# Nanobody variants against a YkuD domain-containing protein

Target, a YkuD domain-containing protein from *Bradyrhizobium*: MRVTLGSTLFALAASGFLYMIPQEAPDPRIRQSFRLWQGHAYVVVVKYPIGKLKSARLYENGKALGPPNSDPQDISLKGSGLYKLYRQSDETTPILMFSTSDNTDPNTNGRKYRLE

Starting nanobody, numbered sequentially along its chain: EVQLVESGGGVVQPGGSLRLSCAASGFTDDNDVDHWVRQAPGKGPEWVSSIFIADGITLYADSVKGRFTISRDNSKNTLYLQMNSLRPEDTALYYCARTVPYKSSDGGPPRYKIYSSQGTLVTVSS

Predicted structure:
């Protein structure tokens, strides 16, 4: 594969080591692939303290998404980075529902998502 | 492809309960999501609840959380909505729907097909 197109991170000697480093690791709080719910909204089970769901902050490539705590229908219909975390009635592991900043598919847009 | 047939609607007093059923036929994929949607007289459609088929994750509109319970019987390919503590504002045509994700080959926005039932009337009145 050519390393010249779309990549500016390579310097040949040290980058031989960097070249072997996998693409950015998934956020350990986000443990599986994203499932399309409806419209622009995707869901994923996340590892996050139940008592802090309303204060969670979601980042896309280091840029904050939001507003947080958005209504699911708005996340679906408007998208554009809206998100919400909530507790499942039958699970201790919360769910993140979100949209990407530009309403792309988060499984294929090459971006890193991180919860804090 | 997918056909959805609901049943269980009727007239009930405030505070009462009803259980809706939605029998599905056709292929079911793990990526599918089942929904309940309602439409009150003179209003647009309102999403009520969803269940993800693969792992059973459930979602509820705030207006019904704590009163309604969505579930599936996978062996019967049947979706249920248990409605408790019914209120006059729950009066609506209730229908089930399934979203079936479809991957775009051109890298465009995600797509899905929606299948829906015709609906069953729930009337909550004294």
């Amino acid at each position: 594969m050519r390393v010249t197109l779309g990549s500016t991170l390579f310097a040949l000697a040290a980058s031989g080591f960097l070249y072997m480093i996998p693409q950015e690791a998934p956020d350990p709080r986000i443990r599986q692939s994203f499932r399309l719910w409806q419209g622009h909204a995707y869901v994923v089970v996340v590892k996050y303290p139940i008592g802090k769901l309303k204060s969670a902050r979601l980042y896309e490539n280091g840029k904050a998404l939001g507003p947080p705590n958005s209504d699911p229908q708005d996340i679906s219909l408007k998208g554009s980075g809206l998100y919400k975390l909530y507790r499942q009635s039958d699970e201790t592991t919360p769910i993140l529902m979100f949209s990407t900043s530009d309403n792309t598919d988060p499984n294929t847009n090459g971006r890193k998502y991180r919860l804090e | 492809e997918v056909q959805l047939v609901e049943s269980g609607g009727g007239v009930v007093q405030p505070g009462g309960s009803l259980r809706l059923s939605c029998a599905a036929s056709g292929f079911t994929d793990d990526n599918d999501v089942d929904h309940w949607v309602r439409q009150a007289p003179g209003k647009g459609p309102e999403w009520v609840s969803s269940i993800f088929i693969a792992d059973g994750i459930t979602l509820y509109a705030d207006s019904v959380k704590g009163r309604f319970t969505i579930s599936r019987d996978n062996s019967k390919n049947t979706l249920y909505l248990q409605m408790n503590s019914l209120r006059p504002e729950d009066t609506a045509l209730y229908y089930c729907a399934r979203t079936v994700p479809y991957k775009s080959s051109d890298g465009g926005p995600p797509r899905y097909k929606i299948y829906s039932s015709q609906g069953t009337l729930v009337t909550v009145s004294s």

All structures here are computed models, and the binding outcomes drawn from them are predictions, not measurements.

## 1. L59Y

When L59Y is introduced, the complex with the target is predicted to be far weaker. Binder L59 rests against the aromatic rings of target W37 and Y86, whereas the tyrosine variant cannot be placed reliably on the target. A larger, more rigid side chain probably does not fit beside those rings. The starting design remains the incumbent.

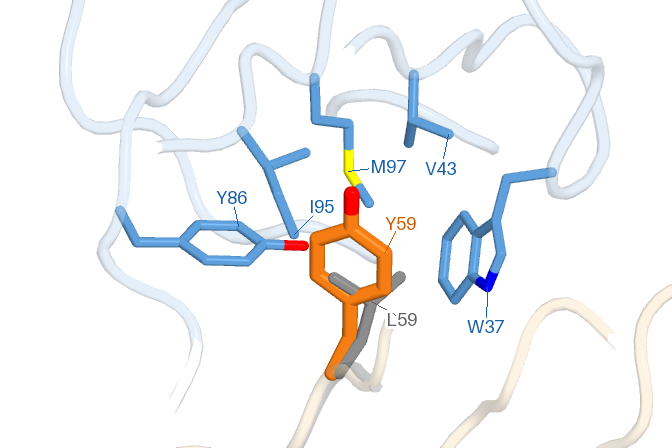
L59Y laid onto the earlier pose, with the old side chain gray, the new one orange and target residues, including W37, Y86 and I95, blue. Throughout, dashed lines are the polar contacts of just the one model drawn; a bond that most other predictions lack is treated as absent in the text.

## 2. I57L and Y102R

If I57L and Y102R are tested together, they are expected to come out ahead of the incumbent. Leucine at binder position 57 keeps isoleucine's hydrophobic contacts with target V45 and I95 but gives up Q88. Neither residue at binder position 102 engages the target consistently. The contacts do not explain the gain, and neither mutation can be credited alone. Both carry forward.

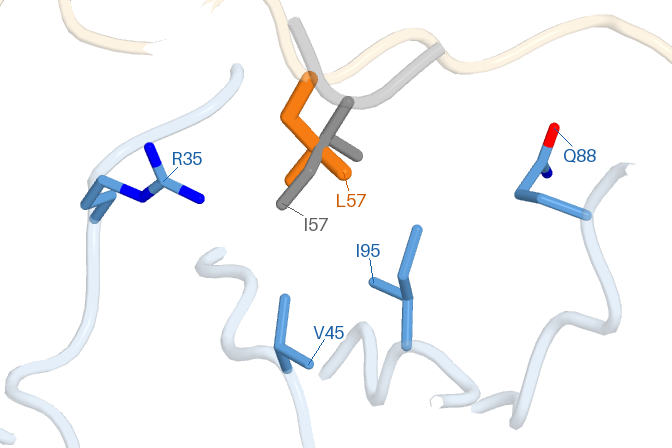
I57L beside target R35, V45, Q88 and I95.

## 3. L57Y and L59S

The predicted binding verdict on L57Y with L59S is much worse. In the incumbent, binder L57 lies against target V45 and I95, and binder L59 against target W37 and I95. The variant has no dependable binding mode. A bulky ring at one position and a small polar group at the other plausibly spoil the fit to this hydrophobic patch, though their effects cannot be separated. Both leucines stay.

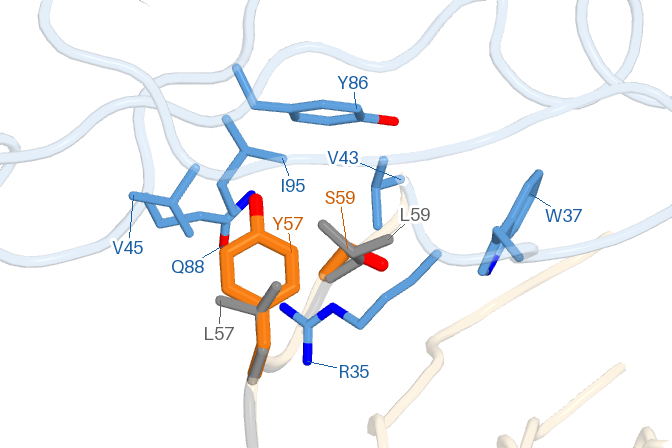
L57Y and L59S laid onto the earlier pose, near target W37, V45, Y86 and I95.

## 4. L59N and G107L

When L59N and G107L are introduced, the modelled complex is far weaker, and its geometry is uncertain. Asparagine replaces the leucine that meets target W37 and I95, while G107L alters a glycine whose backbone hydrogen-bonds to target T108. Either could be responsible, although every replacement of binder L59 so far accompanies a steep decline. The incumbent stands.

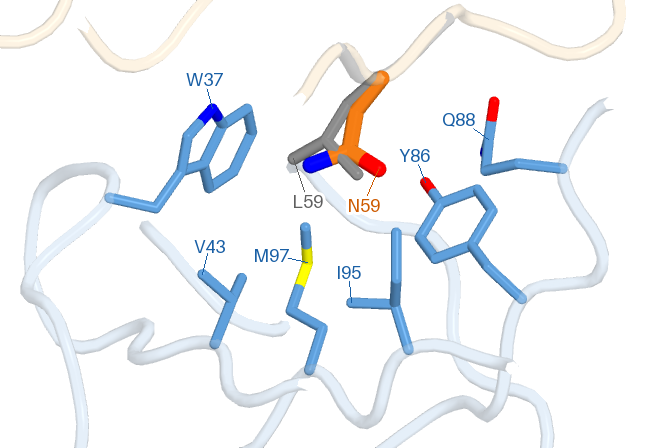
L59N laid onto the earlier pose, near target W37, Y86 and I95.

## 5. S50G

If S50G is tested, it is predicted to fall far behind the incumbent. Binder S50 both touches target W37 and hydrogen-bonds to it. Glycine has no side chain for either role, and no trustworthy complex emerges. The missing hydroxyl is a likely cause, perhaps along with added backbone flexibility. Serine is kept.

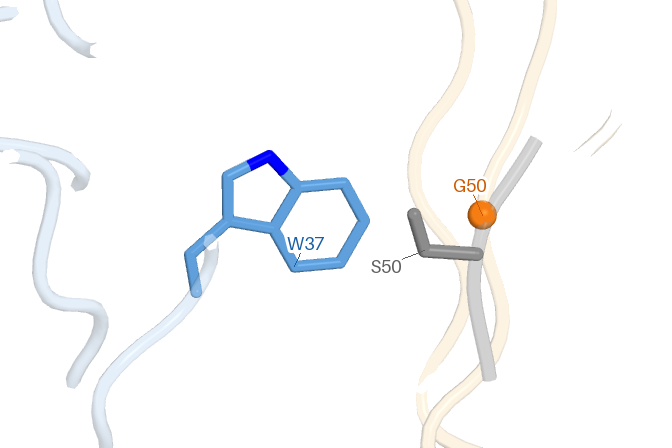
S50G beside target W37.

## 6. S50R

For S50R in the binder, the computed verdict is sharply worsened binding. A long, charged side chain replaces the serine bonded to target W37, and the binder's placement again becomes unreliable. Arginine probably needs too much room, and its side chain cannot accept a hydrogen bond from an indole NH as serine can. The incumbent is unchanged.

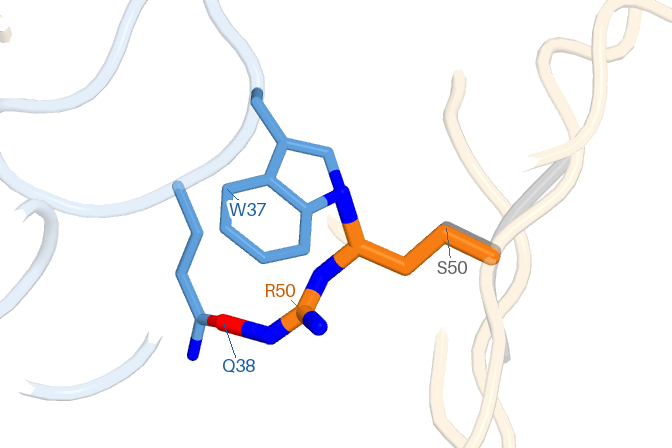
S50R beside target W37 and Q38.

## 7. S50I

When S50I is introduced, the predicted complex is weaker. Isoleucine still touches target W37 but cannot form serine's hydrogen bond. Binder W47 also loses its contact and backbone hydrogen bond with target Q73, and binder L59 leaves W37, while binder I114 reaches target Q38. Hydrophobic contact appears to be a poor substitute for a small hydrogen-bonding side chain here. The mutation is dropped.

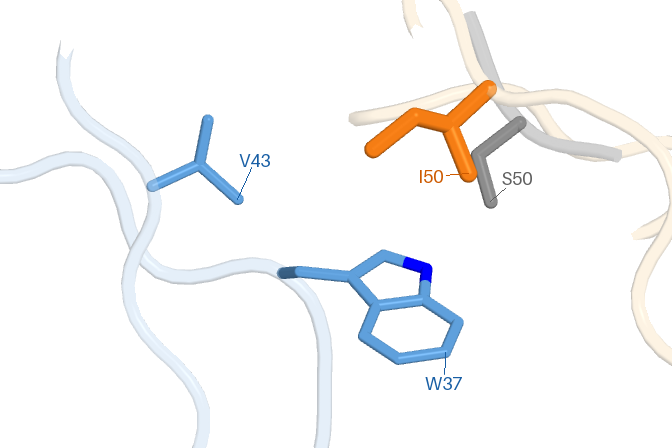
S50I beside target W37 and V43.

## 8. F52W and S105L

If F52W and S105L are tested together, they are expected to finish ahead of the incumbent. Tryptophan keeps phenylalanine's contacts with target R35, W37 and V43 and adds a hydrogen bond to the backbone of target L36, made possible by its ring NH. Binder position 105 has no lasting contact before or after.

Elsewhere, binder W47 trades target Q73 for Y86, and binder L57 and L59 pick up target R35 and Q88, respectively. Binder S50 retains only its hydrogen bond to W37. The new bond to L36 is a plausible source of the gain, but this variant does not isolate it. Both mutations enter the incumbent.

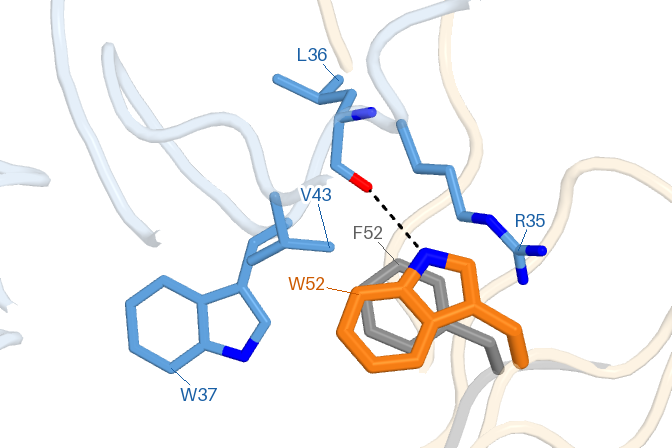
F52W among target R35, L36, W37 and V43.

## 9. W52F and Y112F

The verdict on W52F with Y112F is a decline in predicted binding. Binder F52 still meets target R35, W37 and V43 but lacks the bond to the L36 backbone. Binder Y112 touches target L36 and G39 and hydrogen-bonds to the G39 backbone, whereas F112 simply leans on L36 and Q38.

The binder also shifts, gaining some contact with target W37 and Q73, while its L59, P101 and P110 part from target Y86, L36 and Y42, respectively. Each mutation removes a hydrogen-bond donor, which suggests that at least one of these bonds matters. W52 and Y112 stay.

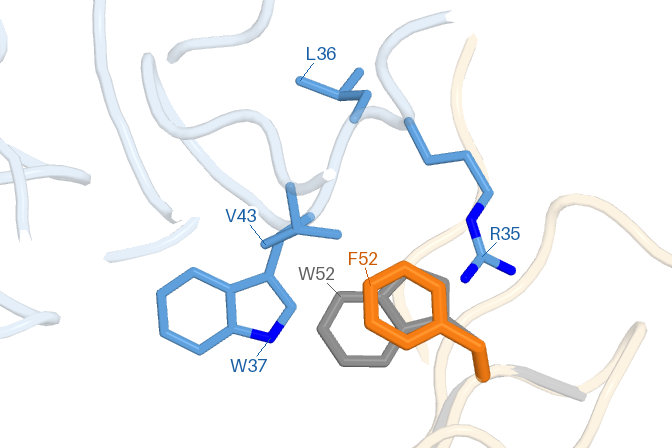
W52F with the old binder laid onto the new pose, near target R35, L36, W37 and V43.

## 10. S50V and G107T

When S50V and G107T are introduced, the computed complex is much weaker. Valine touches target W37 without serine's hydrogen bond, and threonine loses the backbone bond that binder G107 makes to target T108. Binder W47 also comes away from target Y86. The result echoes S50I, though losing a flexible loop glycine may contribute. Neither mutation is kept.

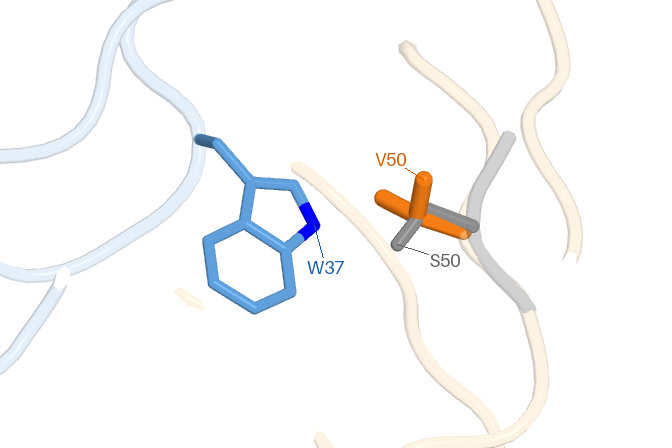
S50V beside target W37.

## 11. S50I and L57T

If S50I and L57T are tested together, they are predicted to trail the incumbent by a wide margin. Binder position 50 loses its bond to target W37 and only grazes Q38 and G39. Binder position 57 leaves target R35, V45 and I95 for a faint brush with L77. Binder W52 loses its L36 bond and W37 contact, and the backbone of binder Y60 no longer bonds to target Q88.

S50I alone was already unfavorable in an earlier incumbent, and a shorter, more polar residue at 57 may compound the disruption. The incumbent holds.

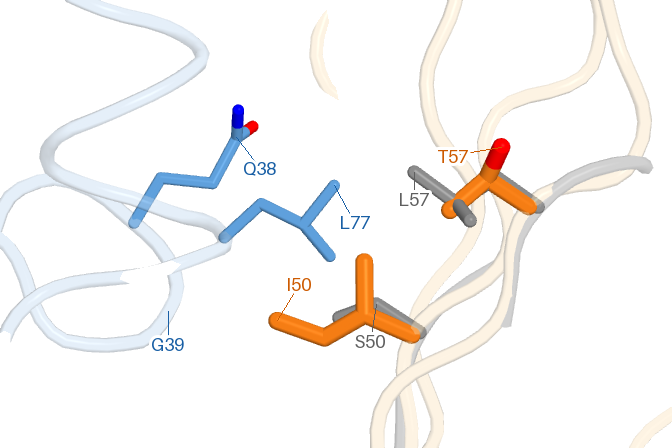
L57T and S50I with the old binder laid onto the new pose, near target Q38, G39 and L77.

## 12. Y112H

For Y112H in the binder, predicted binding holds about steady. Histidine preserves the contacts with target L36 and G39 and the hydrogen bond to the G39 backbone, and also reaches Q38. Binder P110 exchanges target Y42 for D105. A smaller ring seems sufficient when it can still donate that bond. With no clear gain, Y112 stays.

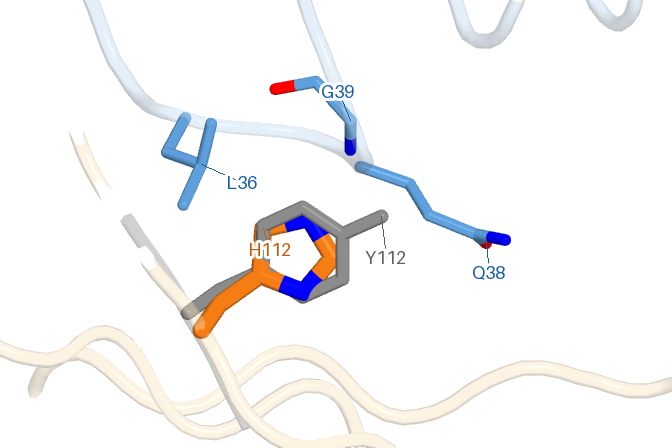
Y112H beside target L36, Q38 and G39.

## 13. P110N

When P110N is introduced, the modelled complex is about as tight as before. Proline sits against target Y42, while asparagine hydrogen-bonds to target Y42 and D105 and rests against the latter. The new bonds may only offset the cost of shedding water and losing proline's rigidity. The incumbent keeps P110.

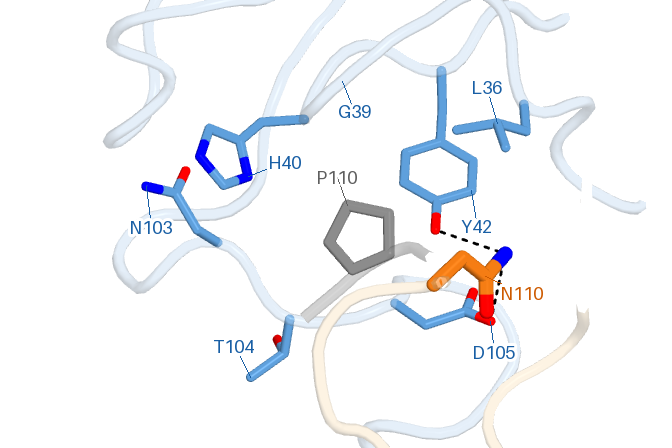
P110N among target residues including Y42, N103, T104 and D105.

## 14. R111Y

If R111Y is tested, it is expected to come out roughly level with the incumbent. Arginine only skims target L36, and tyrosine finds no consistent partner. The pose moves, separating binder L59 from target Q88 and binder P110 from target Y42. Position 111 appears peripheral to the interface, and the mutation is not carried forward.

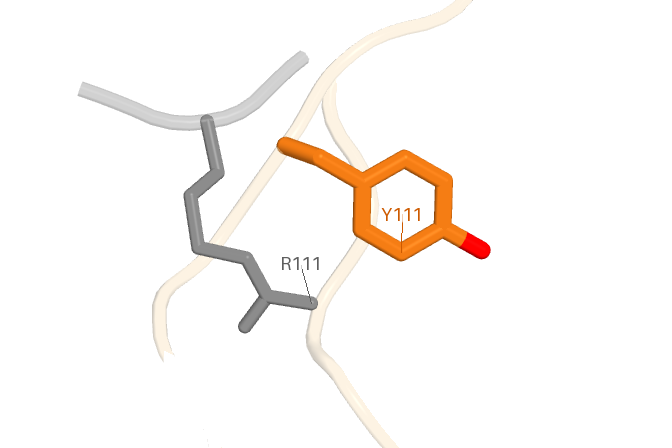
R111Y, with no target residue near enough to be drawn.

## 15. D106P

The computed verdict on D106P is improved binding. Aspartate and proline each make only glancing contact with target T108, but neighboring binder G107 now forms a backbone-to-backbone hydrogen bond with it. Meanwhile, binder W47, L57 and K65 lose contact with target Y86, R35 and Q88, respectively. The benefit is probably indirect, with proline restricting the loop to a shape suited to backbone pairing. D106P joins the incumbent.

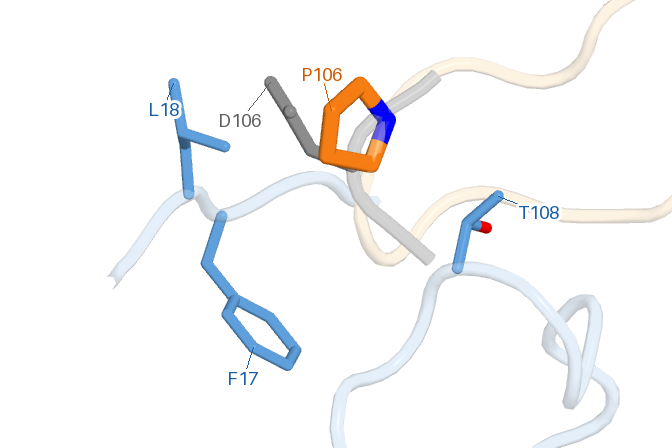
D106P with the old binder laid onto the new pose, near target F17, L18 and T108.

## The best design

The best design overall carries F52W, I57L, Y102R, S105L and D106P. It ranks far above the start in predicted binding, and its interface is modelled with confidence.

Final sequence: EVQLVESGGGVVQPGGSLRLSCAASGFTDDNDVDHWVRQAPGKGPEWVSSIWIADGLTLYADSVKGRFTISRDNSKNTLYLQMNSLRPEDTALYYCARTVPRKSLPGGPPRYKIYSSQGTLVTVSS

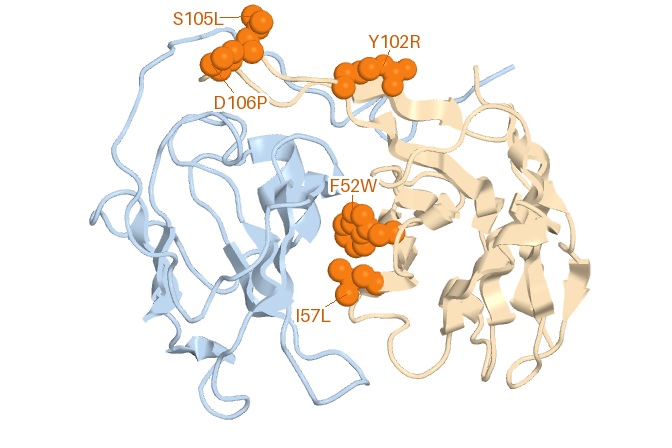
The whole final complex, with the target pale blue, the binder pale orange and side chains that differ from the start as orange spheres.

## What this target wants from a binder

The predictions favor an interface built around target W37, which binder H35, W47, S50 and W52 surround. Position 50 is best served by a small hydrogen-bonding side chain: glycine, arginine and isoleucine each fare worse than serine, as does the variant containing valine. Leucines at binder 57 and 59 suit the adjoining hydrophobic surface of target V45, Y86 and I95.

At binder 52 and 112, the models favor rings that can donate a hydrogen bond to the target backbone at L36 and G39. Tryptophan serves at 52 and tyrosine or histidine at 112, although neither bond's contribution is isolated. In the final model, binder D55 and D62 also form salt bridges with target R35 and K84, which no variant probes.

The binder's long loop meets target D105 and T108 largely through its backbone, and is predicted to do best with proline at 106 beside glycine at 107. Binder positions 110 and 111 tolerate the mutations tried without benefiting from them. The predictions argue against replacing S50, putting bulky aromatic or polar residues at 57 and 59, or removing the donors at 52 and 112 together.